# Editing a minibinder against a bacterial DinB-like domain-containing protein

Target sequence: MTHEEAFAAVDSAIWEMGEAFGGLADADVWVRADPRLLSVGELASHVGCAFGNYFLEDFESPLRVESTRYYPHTIDDPLVLDLGAEGVYGEVKRIYELAKAKFLADRPDLSATSSARDDWTWGYLVEYMAFHTAYHTGQMYSVRHLMGHETPDN

Starting binder: NEVLELLIEFIQIDEMSFFKYMRDNGYSPTARNFVKLNKFLGKELLRVLETGSDDEDNELIQALLGSDNEDEIIEAIVEYLEKESQ

All structures and outcomes here are computational predictions of the binding interface, not measurements.

## Trial 1: G42S

What happens when Gly42, in the binder's third helix, becomes serine?

Result: The design is expected to be a much stronger binder and becomes the current lead. Glycine only grazes the target's Ser142 and His145, whereas serine rests against the first and hydrogen-bonds to the second. A small polar side chain probably fills spare room while giving the histidine a partner.

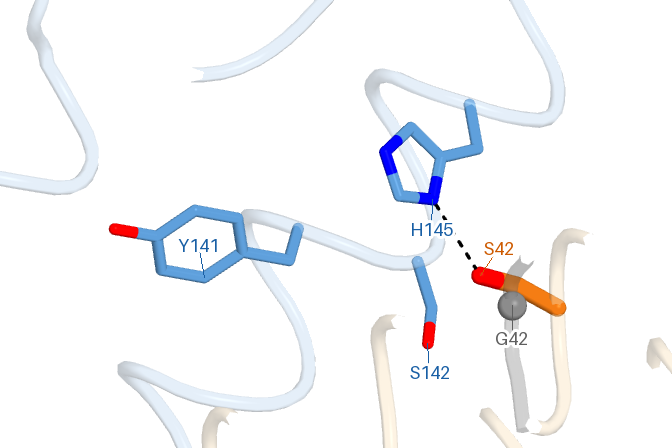
G42S beside the target's Tyr141, Ser142 and His145, with the old side chain gray, the new one orange and target residues blue. In every panel, a dashed line is a polar contact in that particular model; the discussion ignores those that don't recur across predictions.

## Trial 2: E5Q/F19L/L46F

How does the binder fare with E5Q/F19L/L46F, one edit in each of its first three helices?

Result: It is predicted to bind far worse. Binder Phe19 spans the target's Tyr124, Glu127, Tyr128 and Phe131, but leucine reaches only the last two. Salt bridges to target Arg36 and Glu127 also disappear, while binder Phe46 finds no new partners. Reduced aromatic packing and charge pairing may both contribute.

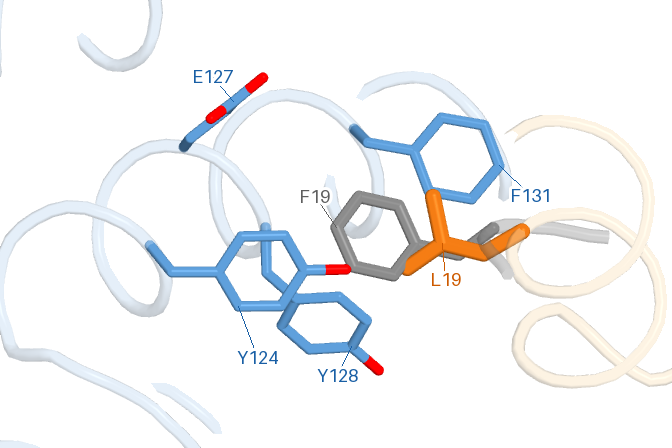
F19L with the target's Tyr124, Glu127, Tyr128 and Phe131.

## Trial 3: S17K/N38T/L46V/E56I

What should we expect from S17K/N38T/L46V/E56I, which puts two beta-branched residues into binder helix 3?

Result: The combination is predicted to be beneficial, and all four edits enter the current lead. Binder Thr38 gives up asparagine's hydrogen bond to target Ser142, while Val46 still meets target His145 and Leu146. Binder positions 17 and 56 make no lasting contact. Helix 3 may settle differently, since its Val35 gains packing against target Ala134 and Thr137, but no single edit can be credited.

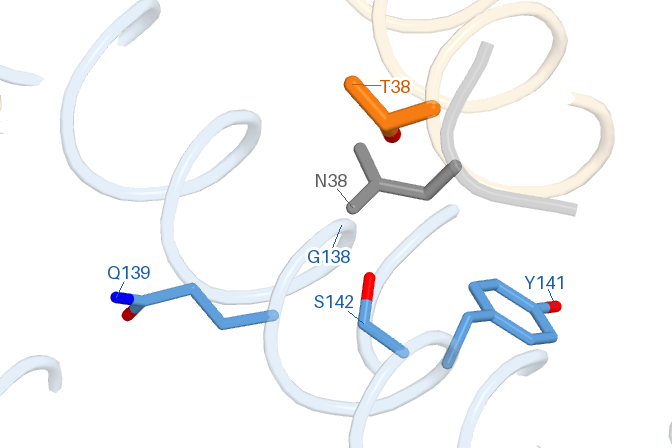
N38T near the target's Gly138, Gln139, Tyr141 and Ser142.

## Trial 4: I13L/M16E/Y27F

What does I13L/M16E/Y27F do by altering two binder loops and adding a charge to helix 2?

Result: This variant is expected to be a weaker binder. Binder Glu16 keeps methionine's contacts with target Trp120 and Tyr128 and adds a salt bridge to Arg117. Binder Leu13 gains packing against target Tyr135, and Phe27 stays off the interface. These contacts do not explain the decline, though partly burying a charge among aromatic rings could be costly.

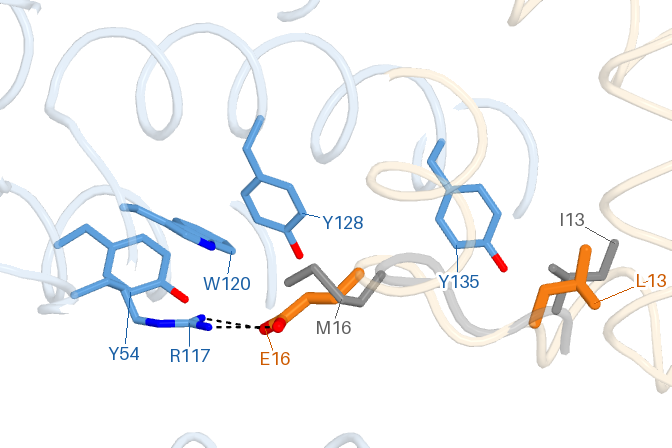
M16E and I13L with the target's Arg117, Trp120, Tyr128 and Tyr135.

## Trial 5: M16S/M22Y/F34M

Suppose M16S/M22Y/F34M adds a ring to binder helix 2 and removes one from helix 3: what follows?

Result: Predicted binding is far worse. On the target, Trp120 loses its contact with binder residue 16, Phe131 with residue 22, and Tyr135 with residue 34. Each edit thins the cover over this aromatic patch, which probably accounts for the drop.

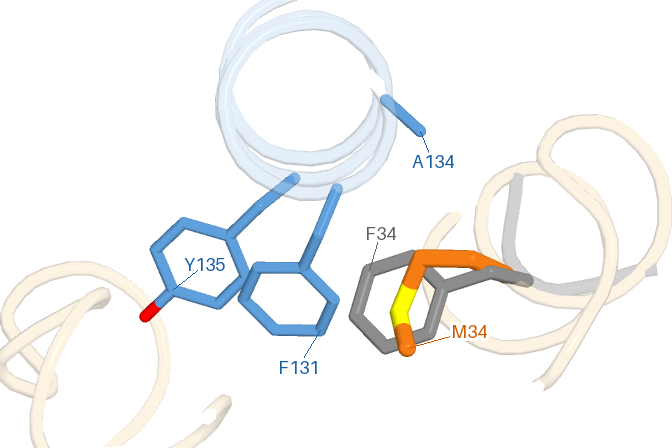
F34M beside the target's Phe131, Ala134 and Tyr135.

## Trial 6: L4V/I11M/Q12H

How does the binder respond to L4V/I11M/Q12H, all in helix 1?

Result: The edits are predicted to be deleterious. Binder Met11 reaches target Leu43 but loses isoleucine's contacts with Ser142 and Tyr135. Binder His12 keeps the hydrogen bond to the backbone of target Arg36 but no longer lies against Leu37, and binder position 4 remains marginal. Flexible methionine may fit less snugly than isoleucine.

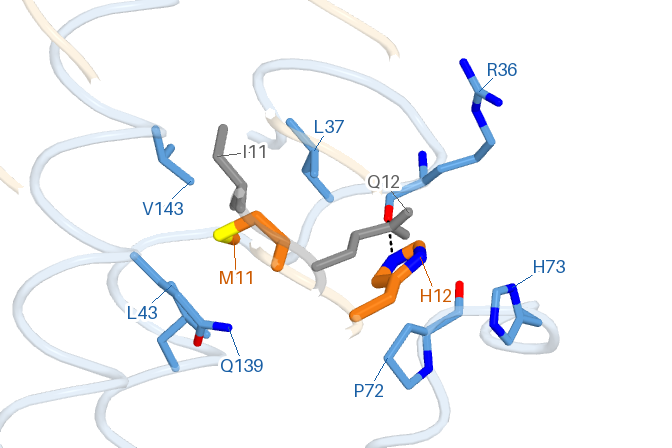
I11M and Q12H with the target's Arg36, Leu37, Leu43 and Gln139.

## Trial 7: E5D/K20Q/V35S/V46H

What comes of E5D/K20Q/V35S/V46H, which turns two valines in binder helix 3 polar?

Result: A much weaker binder is expected. Binder Val35 nestles against the target's Ala134, Thr137 and Tyr141, which serine only brushes. Binder Asp5 keeps its salt bridge, and Gln20 and His46 add hydrogen bonds, but these apparently cannot repay the lost nonpolar packing.

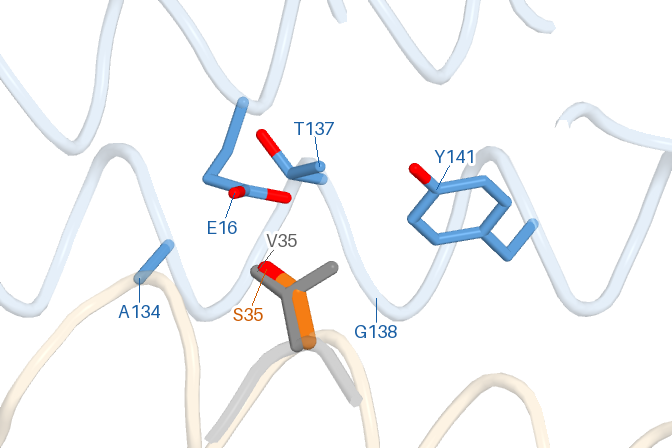
V35S among the target's Ala134, Thr137 and Tyr141.

## Trial 8: E5K/L7R/R23H

Where does E5K/L7R/R23H take the design by rearranging charges on binder helices 1 and 2?

Result: It is predicted to bind worse. Binder Lys5 loses the salt bridge to target Arg36, which now bears the same charge, and binder Arg7 leaves target Leu146. Binder His23 offers target Glu127 a hydrogen bond instead of a salt bridge. Poorer charge matching is a plausible cause.

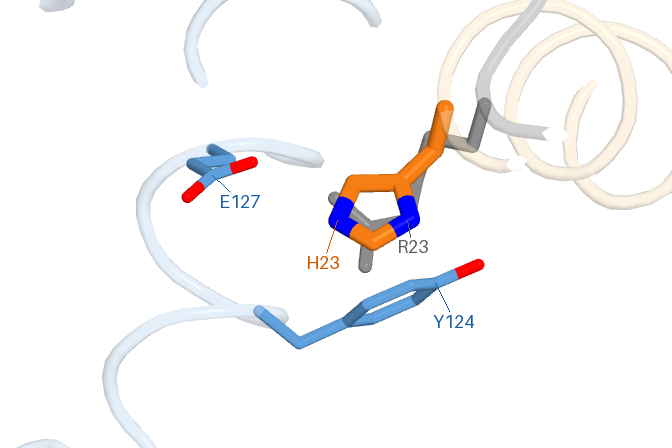
R23H with the target's Tyr124 and Glu127.

## Trial 9: F10G/E15D/M22G/L49N

What is the effect of F10G/E15D/M22G/L49N, which places glycines in binder helices 1 and 2?

Result: The set is predicted to be strongly deleterious. Binder Gly22 loses methionine's packing against target Phe131, whereas binder Asp15 retains target Tyr128 and Tyr135. Binder positions 10 and 49 have little contact to lose. Glycine may also destabilize the helices themselves.

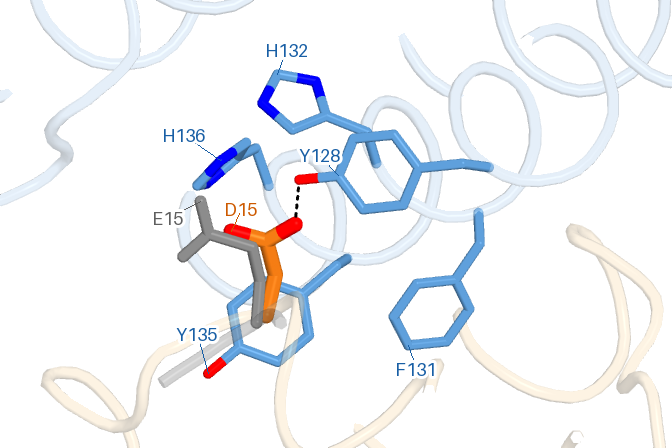
E15D near the target's Tyr128, Phe131, His132 and Tyr135.

## Trial 10: L81M

How does L81M, in the binder's fifth helix, compare with the current lead?

Result: The edit is predicted to be neutral and is not kept. Neither side chain makes sustained contact with the target, which probably explains why so little changes.

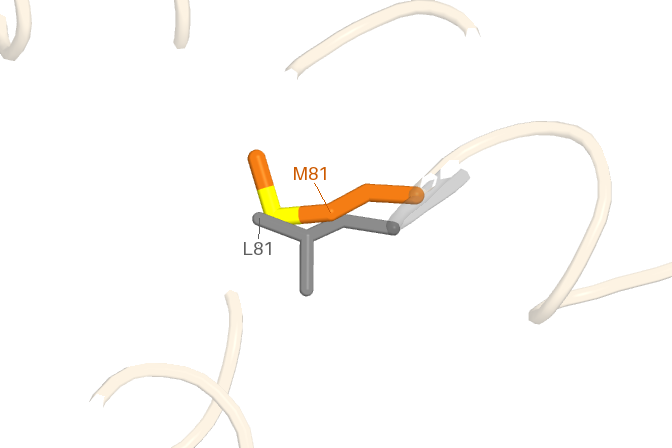
L81M, with no target residue close enough to draw.

## Trial 11: E5W/I13V/T38D

What do you predict for E5W/I13V/T38D, in binder helix 1, the following loop and helix 3?

Result: The design is expected to be a weaker binder. Binder Trp5 cannot form the salt bridge with target Arg36, and binder Val13 loses the backbone hydrogen bond to target Tyr135. Binder Asp38 gains packing and hydrogen bonds at target Ser142, but these seem not to offset the losses.

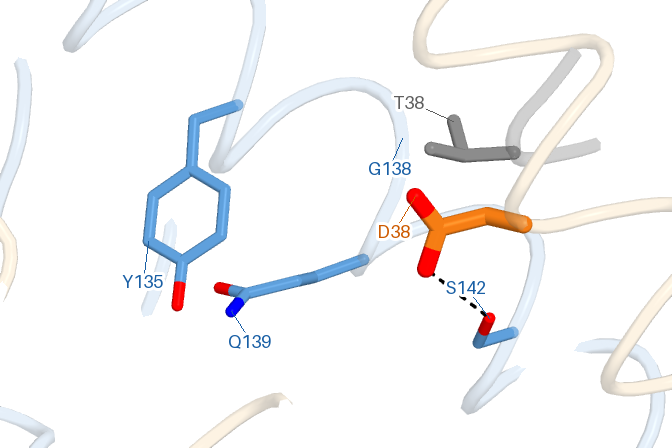
T38D beside the target's Tyr135, Gly138, Gln139 and Ser142.

## Trial 12: I8D/Q12K/I13A

And if I8D/Q12K/I13A adds two charges to binder helix 1 and trims a side chain in the next loop?

Result: Binding is predicted to be far worse. Binder Ile8 lies across the target's Asp34, Arg36 and Leu37, but aspartate keeps only Arg36, perhaps repelled by Asp34. The binder's Lys12 and Ala13 lose the hydrogen bonds at their positions and Glu5 loses its salt bridge, suggesting a looser hold on this target loop.

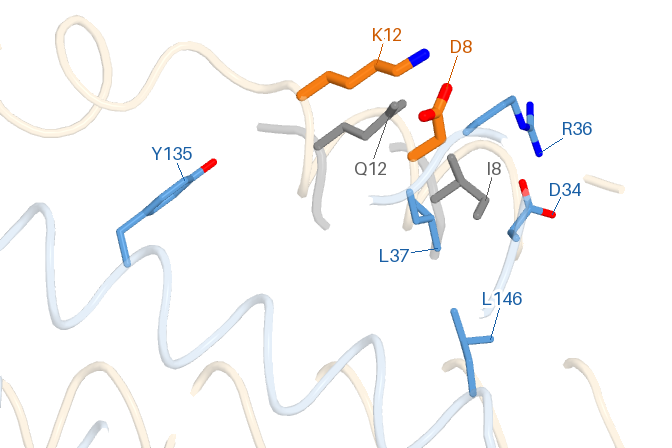
I8D and Q12K with the target's Asp34, Arg36 and Leu37.

## Trial 13: F19Y/S28A/V46I

What do the conservative swaps F19Y/S28A/V46I do across binder helices 2 and 3 and their connecting loop?

Result: Together they are predicted to be deleterious. Binder Tyr19 keeps phenylalanine's partners and adds a hydrogen bond to target Glu127, while binder positions 28 and 46 keep their contacts. The cause is unclear, although the binder's Arg23 loses packing against target Tyr124 and its Lys43 loses a backbone hydrogen bond to target His145.

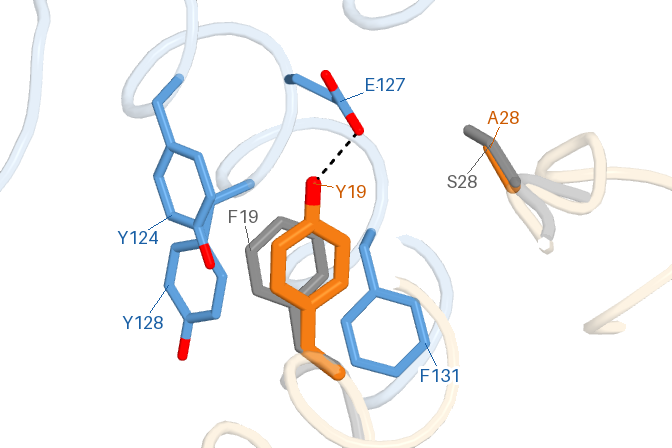
F19Y and S28A near the target's Tyr124, Glu127, Tyr128 and Phe131.

## Trial 14: I8Y/F18R/S42Y

What happens with I8Y/F18R/S42Y, which brings tyrosines to binder helices 1 and 3 and arginine to helix 2?

Result: This variant is predicted to bind far worse. It cannot be placed reliably on the target, so its contacts are unknown. Tyrosine may be too large for the site of binder Ser42, and arginine may poorly replace binder Phe18 against target Phe131 and Tyr135.

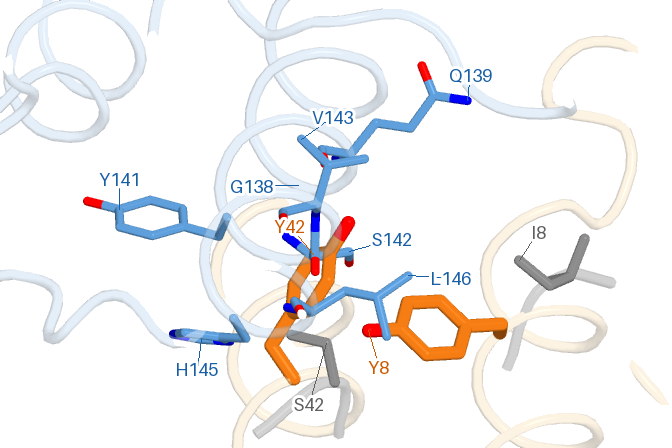
I8Y and S42Y laid onto the current lead's pose, with the target's Ser142, His145 and Leu146.

## Trial 15: Q12L/I13L/T38V

How does Q12L/I13L/T38V fare, making two helical binder positions nonpolar and reshaping a loop residue?

Result: It is predicted to bind better and becomes the current lead. Binder Leu12 gives up the hydrogen bond to target Arg36 but stays against Leu37, and binder Leu13 preserves the backbone hydrogen bond to target Tyr135. Binder Val38 settles onto target Gly138, which threonine only skims. Nonpolar side chains probably suit these surfaces, though the edits are not tested separately.

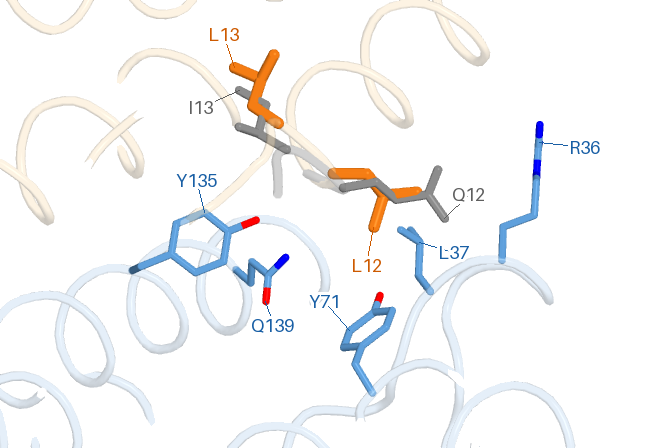
Q12L and I13L with the target's Arg36, Leu37 and Tyr135.

## Trial 16: E5R/I11E/R23K

What follows from E5R/I11E/R23K, which places charged residues in binder helices 1 and 2?

Result: The variant is expected to be a much weaker binder. Binder Arg5 loses the salt bridge to target Arg36, while binder Lys23 keeps the one to target Glu127. Binder Glu11 hydrogen-bonds to target Ser142 but sets a charge against Leu37, probably at a cost in shedding water.

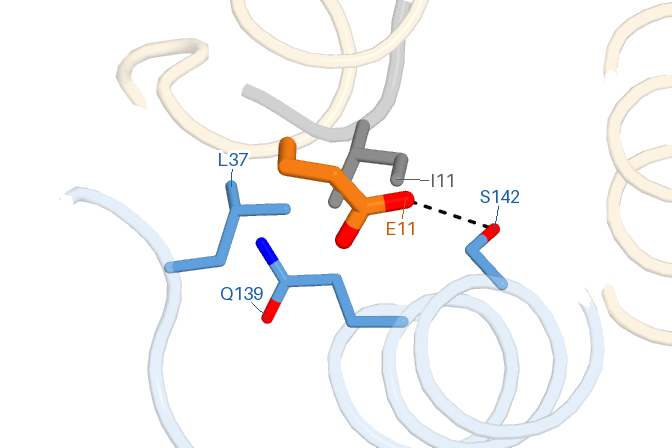
I11E beside the target's Leu37, Gln139 and Ser142.

## The final design

The best design comes from trial 15 and is predicted to bind far better than the start. It carries Q12L/I13L/S17K/N38V/G42S/L46V/E56I.

Final sequence: NEVLELLIEFILLDEMKFFKYMRDNGYSPTARNFVKLVKFLSKELVRVLETGSDDIDNELIQALLGSDNEDEIIEAIVEYLEKESQ

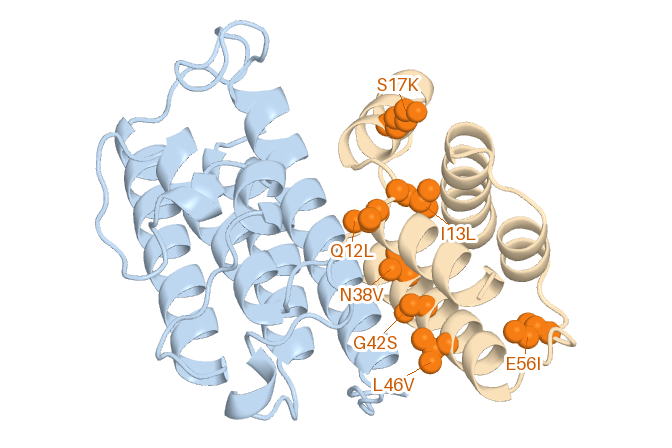
The final complex, with the target pale blue, the binder pale orange and side chains that differ from the start as orange spheres.

## What this target wants from a binder

The predictions favor broad nonpolar cover of the target's aromatic patch (Trp120, Tyr124, Tyr128, Phe131 and Tyr135), supplied by the binder's Met16, Phe18, Phe19, Met22 and Phe34. Around target Leu37, they favor aliphatic side chains at binder positions 8, 11 and 12, with the backbone of residue 13 bonded to target Tyr135.

Along binder helix 3, they favor compact side chains: valines at 35, 38 and 46, and serine at 42 to bond with target His145. Only Ser42 has its predicted benefit isolated, so the other preferences are inferred from combined edits. Salt bridges complete the interface, pairing binder Glu5, Arg23, Arg32 and Lys43 with target Arg36, Glu127, Glu16 and Glu150, respectively.

The predictions disfavor charged or small polar residues at the nonpolar anchors, positive charge facing target Arg36, glycine within helices and, probably, bulk at binder position 42. An added hydrogen bond is no assurance of better predicted binding, especially when packing is lost alongside it.